A tyrosine, set among methionines and a glutamate, marks the site where this nanobody meets its target, a bacterial four-helix bundle protein. All structures and effects on binding described here are inferred by computation, not observed.

The target sequence is: MSEAKLDVIVKAINLMEYTMTITSNRKRYPVKHLTLVKRIQNRCMDIYEYLLDANRLKLDTSKSERQELQTKAISCCDKLSCYVELSMKLNLIGSDTVGYWQKQINDVKYMSIAWRSKDKER

The starting nanobody is: EVQLVESGGGLVQAGGSLRLSCAASGSISSIYLTGWYRQAPGKQRVVVASISSTGITVYSNSVKGRFTISRDNAKNTVYLQMNSLKPEDTAVYYCWLILSSFKLYWGQGTQVTVSS

Computed backbone of the complex, before any changes:
Amino acid sequence: MSEAKLDVIVKAINLMEYTMTITSNRKRYPVKHLTLVKRIQNRCMDIYEYLLDANRLKLDTSKSERQELQTKAISCCDKLSCYVELSMKLNLIGSDTVGYWQKQINDVKYMSIAWRSKDKER
Amino acid sequence: EVQLVESGGGLVQAGGSLRLSCAASGSISSIYLTGWYRQAPGKQRVVVASISSTGITVYSNSVKGRFTISRDNAKNTVYLQMNSLKPEDTAVYYCWLILSSFKLYWGQGTQVTVSS
């Protein structure tokens, strides 16, 4: 069994919980930034869903579709990272929050890259 | 609008078992994902297990093979069966629920203490 794919989905759930907590805080994200909040929340949900769907597909019969979903998850990580950086530039969150949030996003991203690379070897 | 109440925690010897329950009440719409976190003193919360609306389960590597998450839709209750408990499992365990509306709810937590 691939421990990497189990860890990445757990990490995606951790990222989703953190993202929902931060972006639901009205003092950090007032109503005028609701469009940004929705984009952020949708991206973390997409990451989780793409990885979950990739995990449900069998490698021997759906390798290409599985790799496509892993790639979409990686792309969503990059988009989410950009929105986190934008949040800092808008003075909505501080550098410590950015650092922690970006670390969680990067953990998911690089574990997804590793999972996709392992699938290519098989 | 949604309340989650955990029960089943307590003190147990290493190697023992506990079954946690999480009862959900209130205006429960479509559930996206539900599960359990744990938080040890001075540490951040970490996901232990989750179960989707279609029954798909995910476990952290530290508990896989020892813990089992399940649910009873008729009772709106989520369970965590914890076997082969270790001192490092000592934590406050919180159930959580994410609705399809992106609303996140947590319970108040139940203490699990595993002595050697």

Numbering runs sequentially along each chain, not by an antibody scheme. That tyrosine is the target's Y48, and the nanobody reaches it with CDR1. The binder's CDR2 and CDR3 lie on neighbouring helical surface, and framework residues such as Y37 and V47 also touch the target. The starting design is the first lead.

## Step 1: position 32

Is Y32->L a predicted improvement over the current lead? No, it is a step backward. The binder's Y32, in CDR1, rests against the target's M45, Y48 and E49 and hydrogen-bonds to E49. Leucine is hydrophobic but has neither the ring nor the hydroxyl, which may be why the variant has no reliable modelled pose.

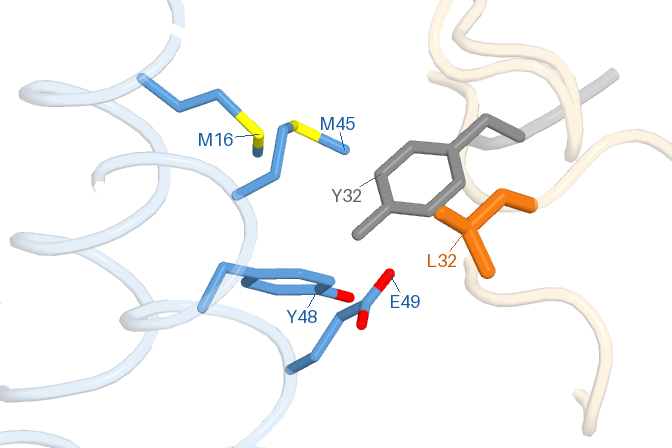
Y32->L beside target M16, M45, Y48 and E49, with the old side chain in gray, the new one in orange and the target's residues in blue. These views use one predicted model apiece and draw its polar contacts as dashes; the description keeps to bonds found in a majority of the models.

## Step 2: position 53

Does S53->G leave predicted binding unchanged? No, it goes up. Neither serine nor glycine at this CDR2 position keeps a steady hold on the target, so contacts do not explain the gain. Glycine might let the loop bend more comfortably. The change carries forward into the current lead.

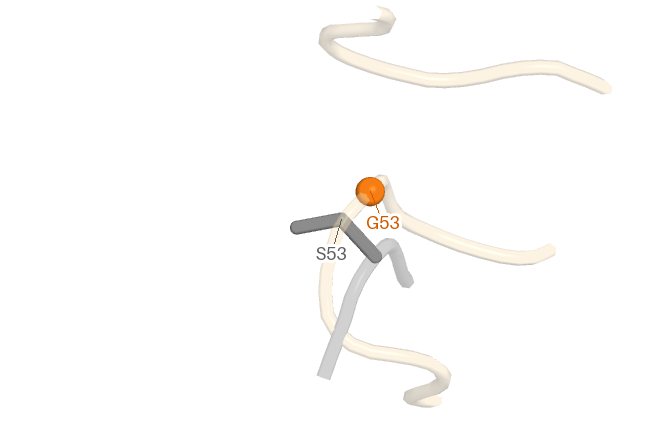
S53->G, with no target residue close enough to be drawn.

## Step 3: position 33

Should L33->N be expected to bind worse than the current lead? Yes, far worse. The binder's L33, in CDR1, leans on the target's Y48, and with asparagine the model finds no convincing complex. A polar amide is probably a poor substitute for a hydrocarbon side chain against that ring.

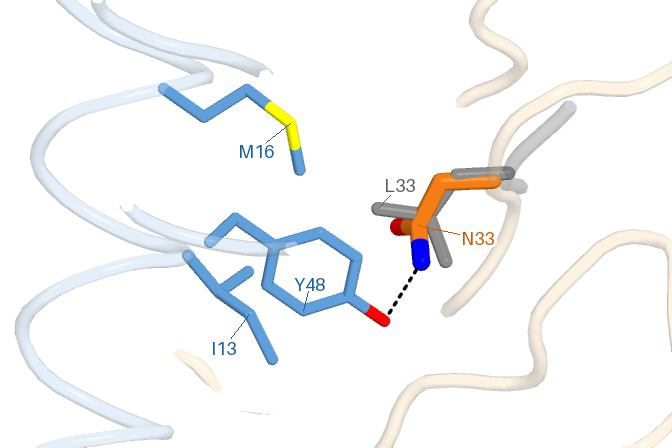
L33->N near target I13, M16 and Y48.

## Step 4: position 50

Does S50->R improve on the current lead in the predictions? No, it is a large step backward. The binder's small S50, in CDR2, only grazes the target's I13. With arginine the pose becomes uncertain, plausibly because a long, charged side chain finds neither room nor a partner at this hydrophobic spot.

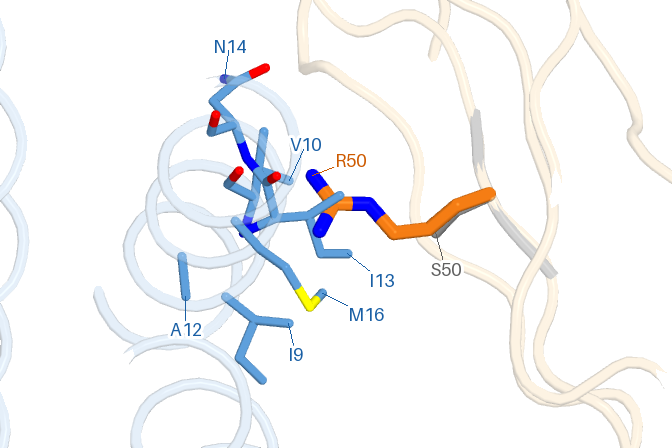
S50->R laid onto the earlier design's pose, near target I9, V10, A12, I13, N14 and M16.

## Step 5: positions 32, 58 and 98

Is predicted binding the same after Y32->R/V58->G/I98->K? No, it drops sharply, and no dependable pose remains. Besides replacing the binder's Y32, this strips away V58, which lies on the target's I9, V10 and I13. It also puts a charge at I98, which brushes the target's M20 and M45. Any of these could hurt, and the step cannot separate them.

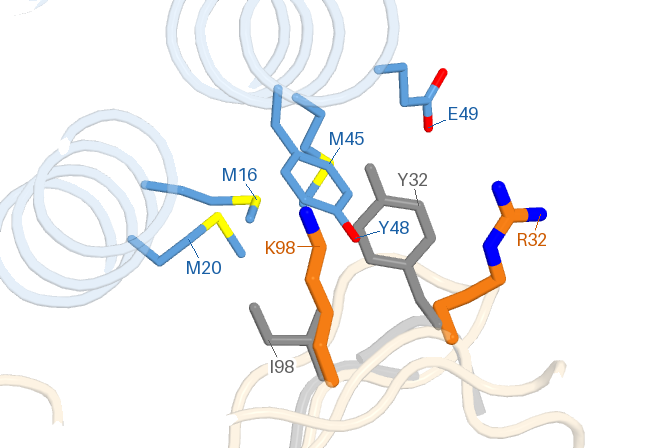
Y32->R/I98->K laid onto the earlier design's pose, near target M16, M20, M45, Y48 and E49.

## Step 6: position 58

Would V58->L be expected to weaken binding relative to the current lead? Yes, greatly. The binder's V58, in CDR2, nestles against the target's I9, V10 and I13, whereas the leucine variant cannot be placed with confidence. Both side chains are hydrophobic, so the fit seems to depend on valine's compact, branched shape.

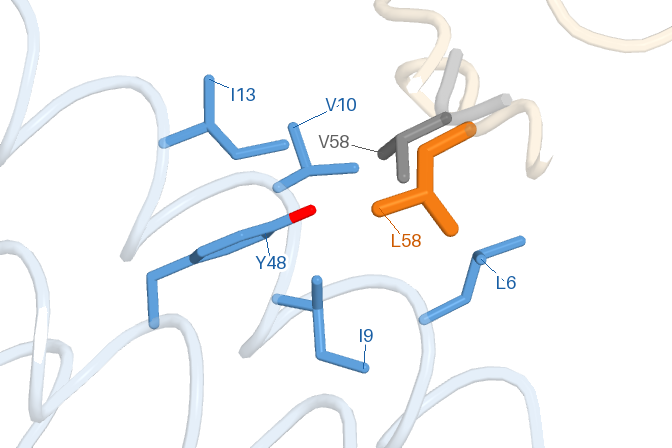
V58->L near target L6, I9, V10, I13 and Y48.

## Step 7: positions 32, 52 and 59

Is Y32->E/S52->G/Y59->K predicted to beat the current lead? No, it falls far behind, without a trustworthy pose. In CDR2, the binder's S52 only skims the target's Y48, and its Y59 skims the target's V10. Trading the binder's Y32 for a negative charge beside the target's E49 is a likely culprit, though it is not tested alone.

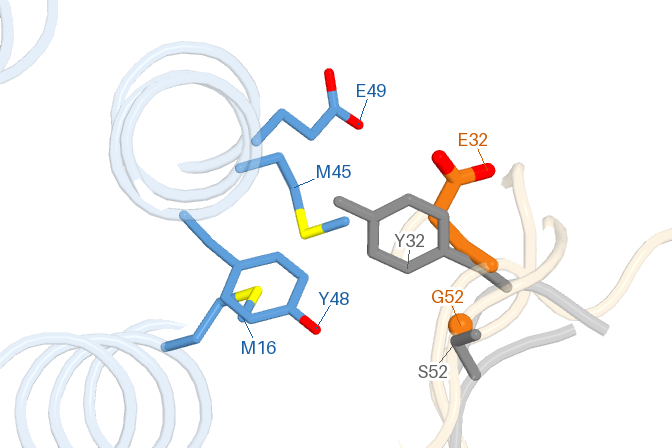
Y32->E/S52->G near target M16, M45, Y48 and E49.

## Step 8: position 32

Does Y32->N leave modelled binding where it is? No, it goes down a long way, and the pose is in doubt. Asparagine can donate a hydrogen bond, but it is probably too short to reach the target's E49 or cover M45 and Y48 as tyrosine does.

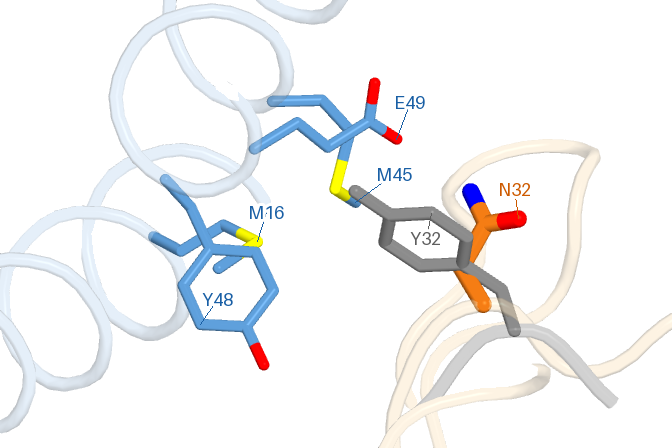
Y32->N near target M16, M45, Y48 and E49.

## Step 9: position 32

Should Y32->W bind worse than the current lead, by prediction? Yes, much worse, with no settled pose. Tryptophan keeps an aromatic surface, but it is wider and its hydrogen-bond donor points elsewhere. It may not fit where tyrosine meets the target's M45, Y48 and E49.

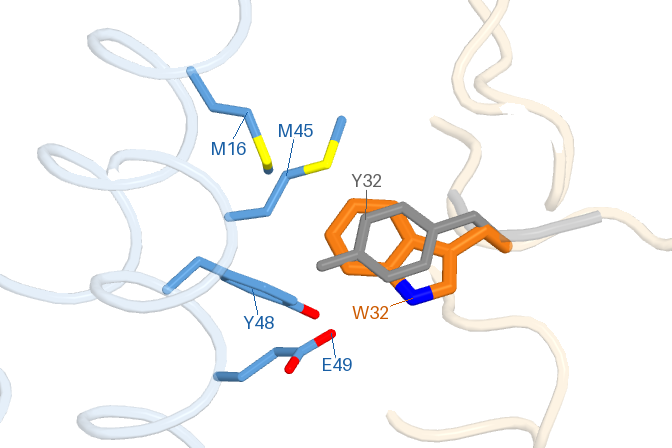
Y32->W near target M16, M45, Y48 and E49.

## Step 10: position 32

Is Y32->H a computed improvement on the current lead? No, it is a major setback, and the complex is again uncertain. Histidine offers both a ring and a donor, but on a shorter reach. Tyrosine's particular length seems to let it bond to the target's E49 while lying against M45 and Y48.

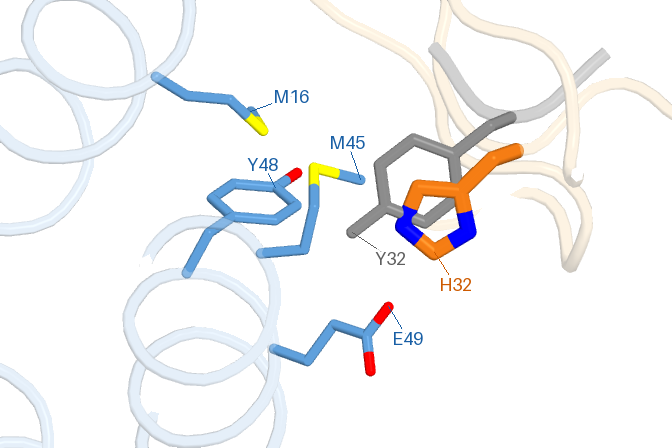
Y32->H near target M16, M45, Y48 and E49.

## Step 11: positions 32, 98 and 102

Does predicted binding stay level with Y32->H/I98->Y/F102->L? No, it falls steeply, leaving no credible pose. In CDR3, the binder's I98 grows bulkier beside the target's M20 and M45, while F102, which rests on M45, loses its ring. Y32->H alone already brings a large predicted loss, so this says little about the other changes.

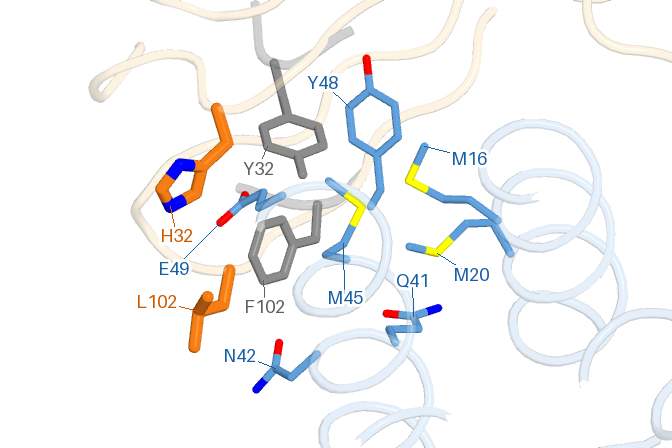
Y32->H/F102->L near target M16, M20, Q41, N42, M45, Y48 and E49.

## Step 12: position 50

Is S50->E expected to bind less well than the current lead? Yes, far less well. Serine's light touch on the target's I13 gives way to an unresolved pose. Since arginine fares similarly, the trouble is probably added bulk or a buried charge of either sign.

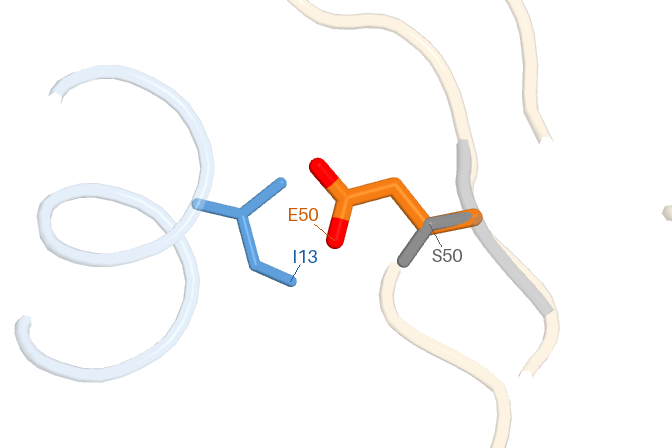
S50->E laid onto the earlier design's pose, near target I13.

## Step 13: position 101

Does S101->T come out ahead of the current lead in predicted binding? No, it is on par. Neither side chain at this CDR3 position makes lasting contact with the target, so the extra methyl group apparently has little to act on. The current lead keeps its serine.

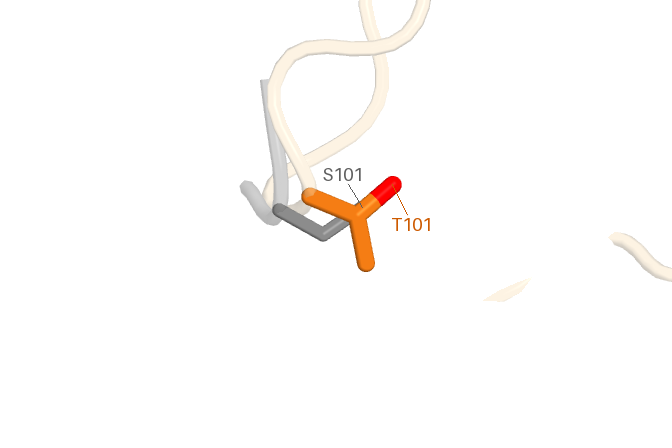
S101->T, with no target residue close enough to be drawn.

## Step 14: position 98

Does I98->E leave computed binding unchanged? No, it goes down heavily, and the model cannot settle on a pose. The binder's I98 only brushes the target's M20 and M45, but methionines offer nothing to offset a carboxylate. Even a light contact can apparently mark a place where charge is costly.

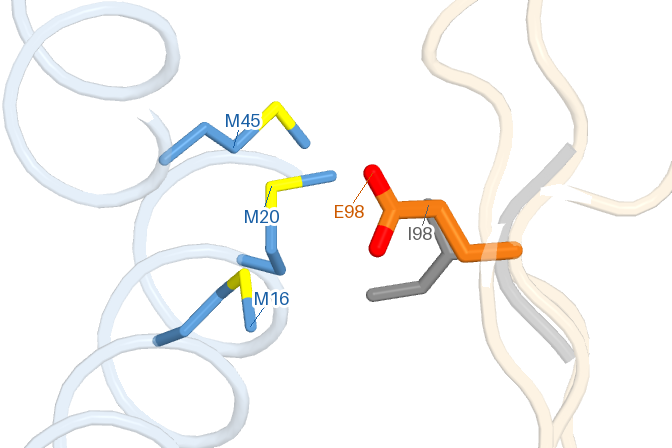
I98->E laid onto the earlier design's pose, near target M16, M20 and M45.

## Step 15: position 102

Should F102->R bind worse than the current lead, according to the model? No, it should bind far better. The binder's F102, in CDR3, lies against the target's M45. Arginine keeps that contact, adds one with Q41, and hydrogen-bonds to the target's N42 and the backbone of K38. Its long stem seems to suit the methionine while its tip reaches the polar groups beyond. The change joins S53->G in the current lead.

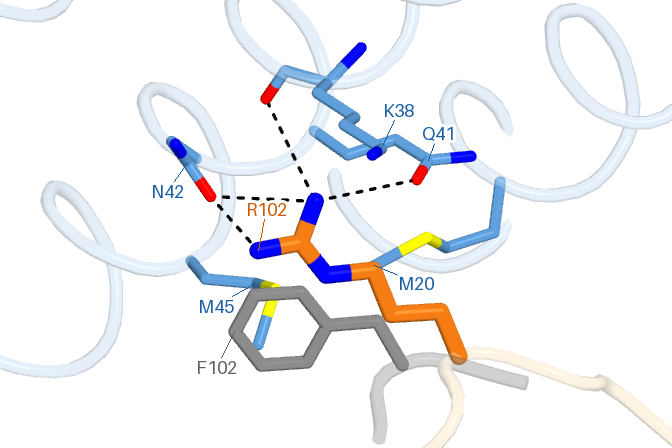
F102->R near target M20, K38, Q41, N42 and M45.

## Step 16: positions 31, 100 and 104

Is I31->V/S100->E/L104->F a predicted improvement over the current lead? Yes, an improvement. Binder positions 31, in CDR1, and 100, in CDR3, have no steady target contact before or after. In CDR3, L104 only grazes the target's E17, M20 and T21, whereas phenylalanine settles onto M20 and T21. The binder's L33 also gains contact with the target's M16. The broader ring is a plausible contributor, but no variant isolates it. All three changes carry forward.

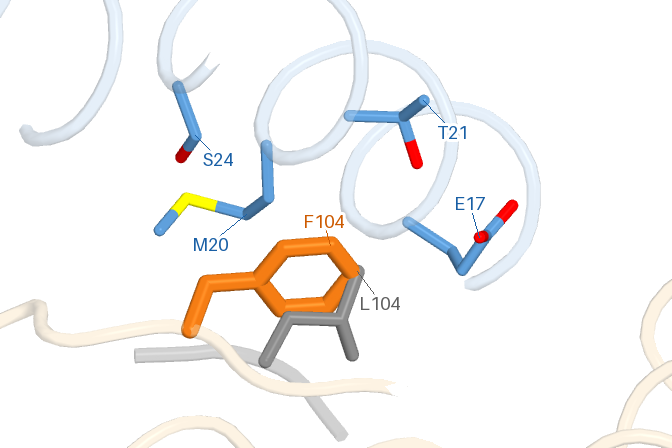
L104->F near target E17, M20, T21 and S24.

## Step 17: position 32

Does Y32->R leave the current lead's predicted binding unchanged? No, it goes down. The binder's Y32 here touches the target's M16, M45, Y48 and E49. Arginine keeps M45 and turns the hydrogen bond with E49 into a salt bridge, but lets go of M16 and Y48.

The surroundings shift too. The binder's L33 loses the target's M16, its I56 loses L52, and its I98 trades M20 for M45. Meanwhile the binder's R45 meets the target's Y18, and R102 pairs with the target's D46. The new salt bridges apparently do not repay the lost packing, and the tyrosine stays.

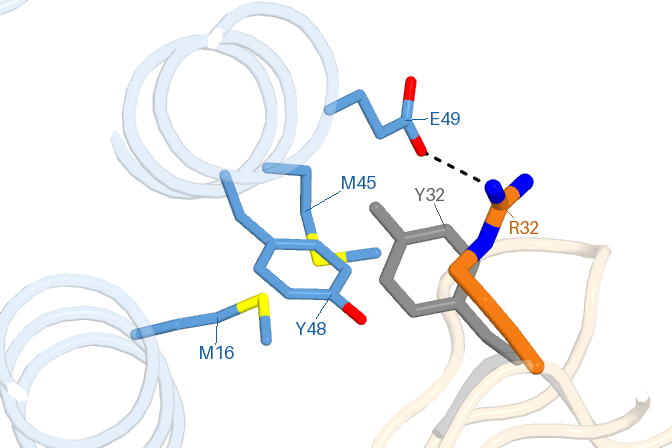
Y32->R near target M16, M45, Y48 and E49.

## What the predictions favor

The best design is the lead from step 16, carrying I31->V/S53->G/S100->E/F102->R/L104->F. It has a confidently modelled interface and is predicted to bind far better than the start.

Its sequence is: EVQLVESGGGLVQAGGSLRLSCAASGSISSVYLTGWYRQAPGKQRVVVASISGTGITVYSNSVKGRFTISRDNAKNTVYLQMNSLKPEDTAVYYCWLILESRKFYWGQGTQVTVSS

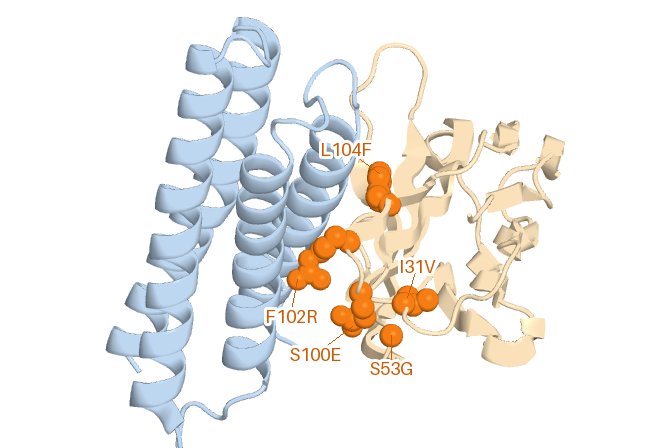
The whole final complex, with the target in pale blue, the binder in pale orange and the side chains that differ from the start as orange spheres.

The predictions favor a binder that covers the target's hydrophobic surface with closely fitted side chains. In CDR1, that means tyrosine at 32, spanning the target's M16, M45 and Y48 while bonding to E49, and leucine at 33 against I13, M16 and Y48. In CDR2, small S50 and compact V58 suit the target's I13. In CDR3, hydrophobic I98 covers the target's M16 and M20.

At the edge of that patch, they favor arginine at binder position 102, lying along the target's M45 and bonding to N42. Glycine at 53 helps without steady contact, and phenylalanine at 104 is supported only as part of a group. Other contacts go untested, including the binder's V47 and W96 on the target's I13, Y37 and R45 with E17, and N61 with D7.

The predictions argue against replacing the binder's Y32, even with another ring or a salt-bridge partner, and against a polar residue at 33, a longer one at 58, bulky charges at 50 or a negative charge at 98.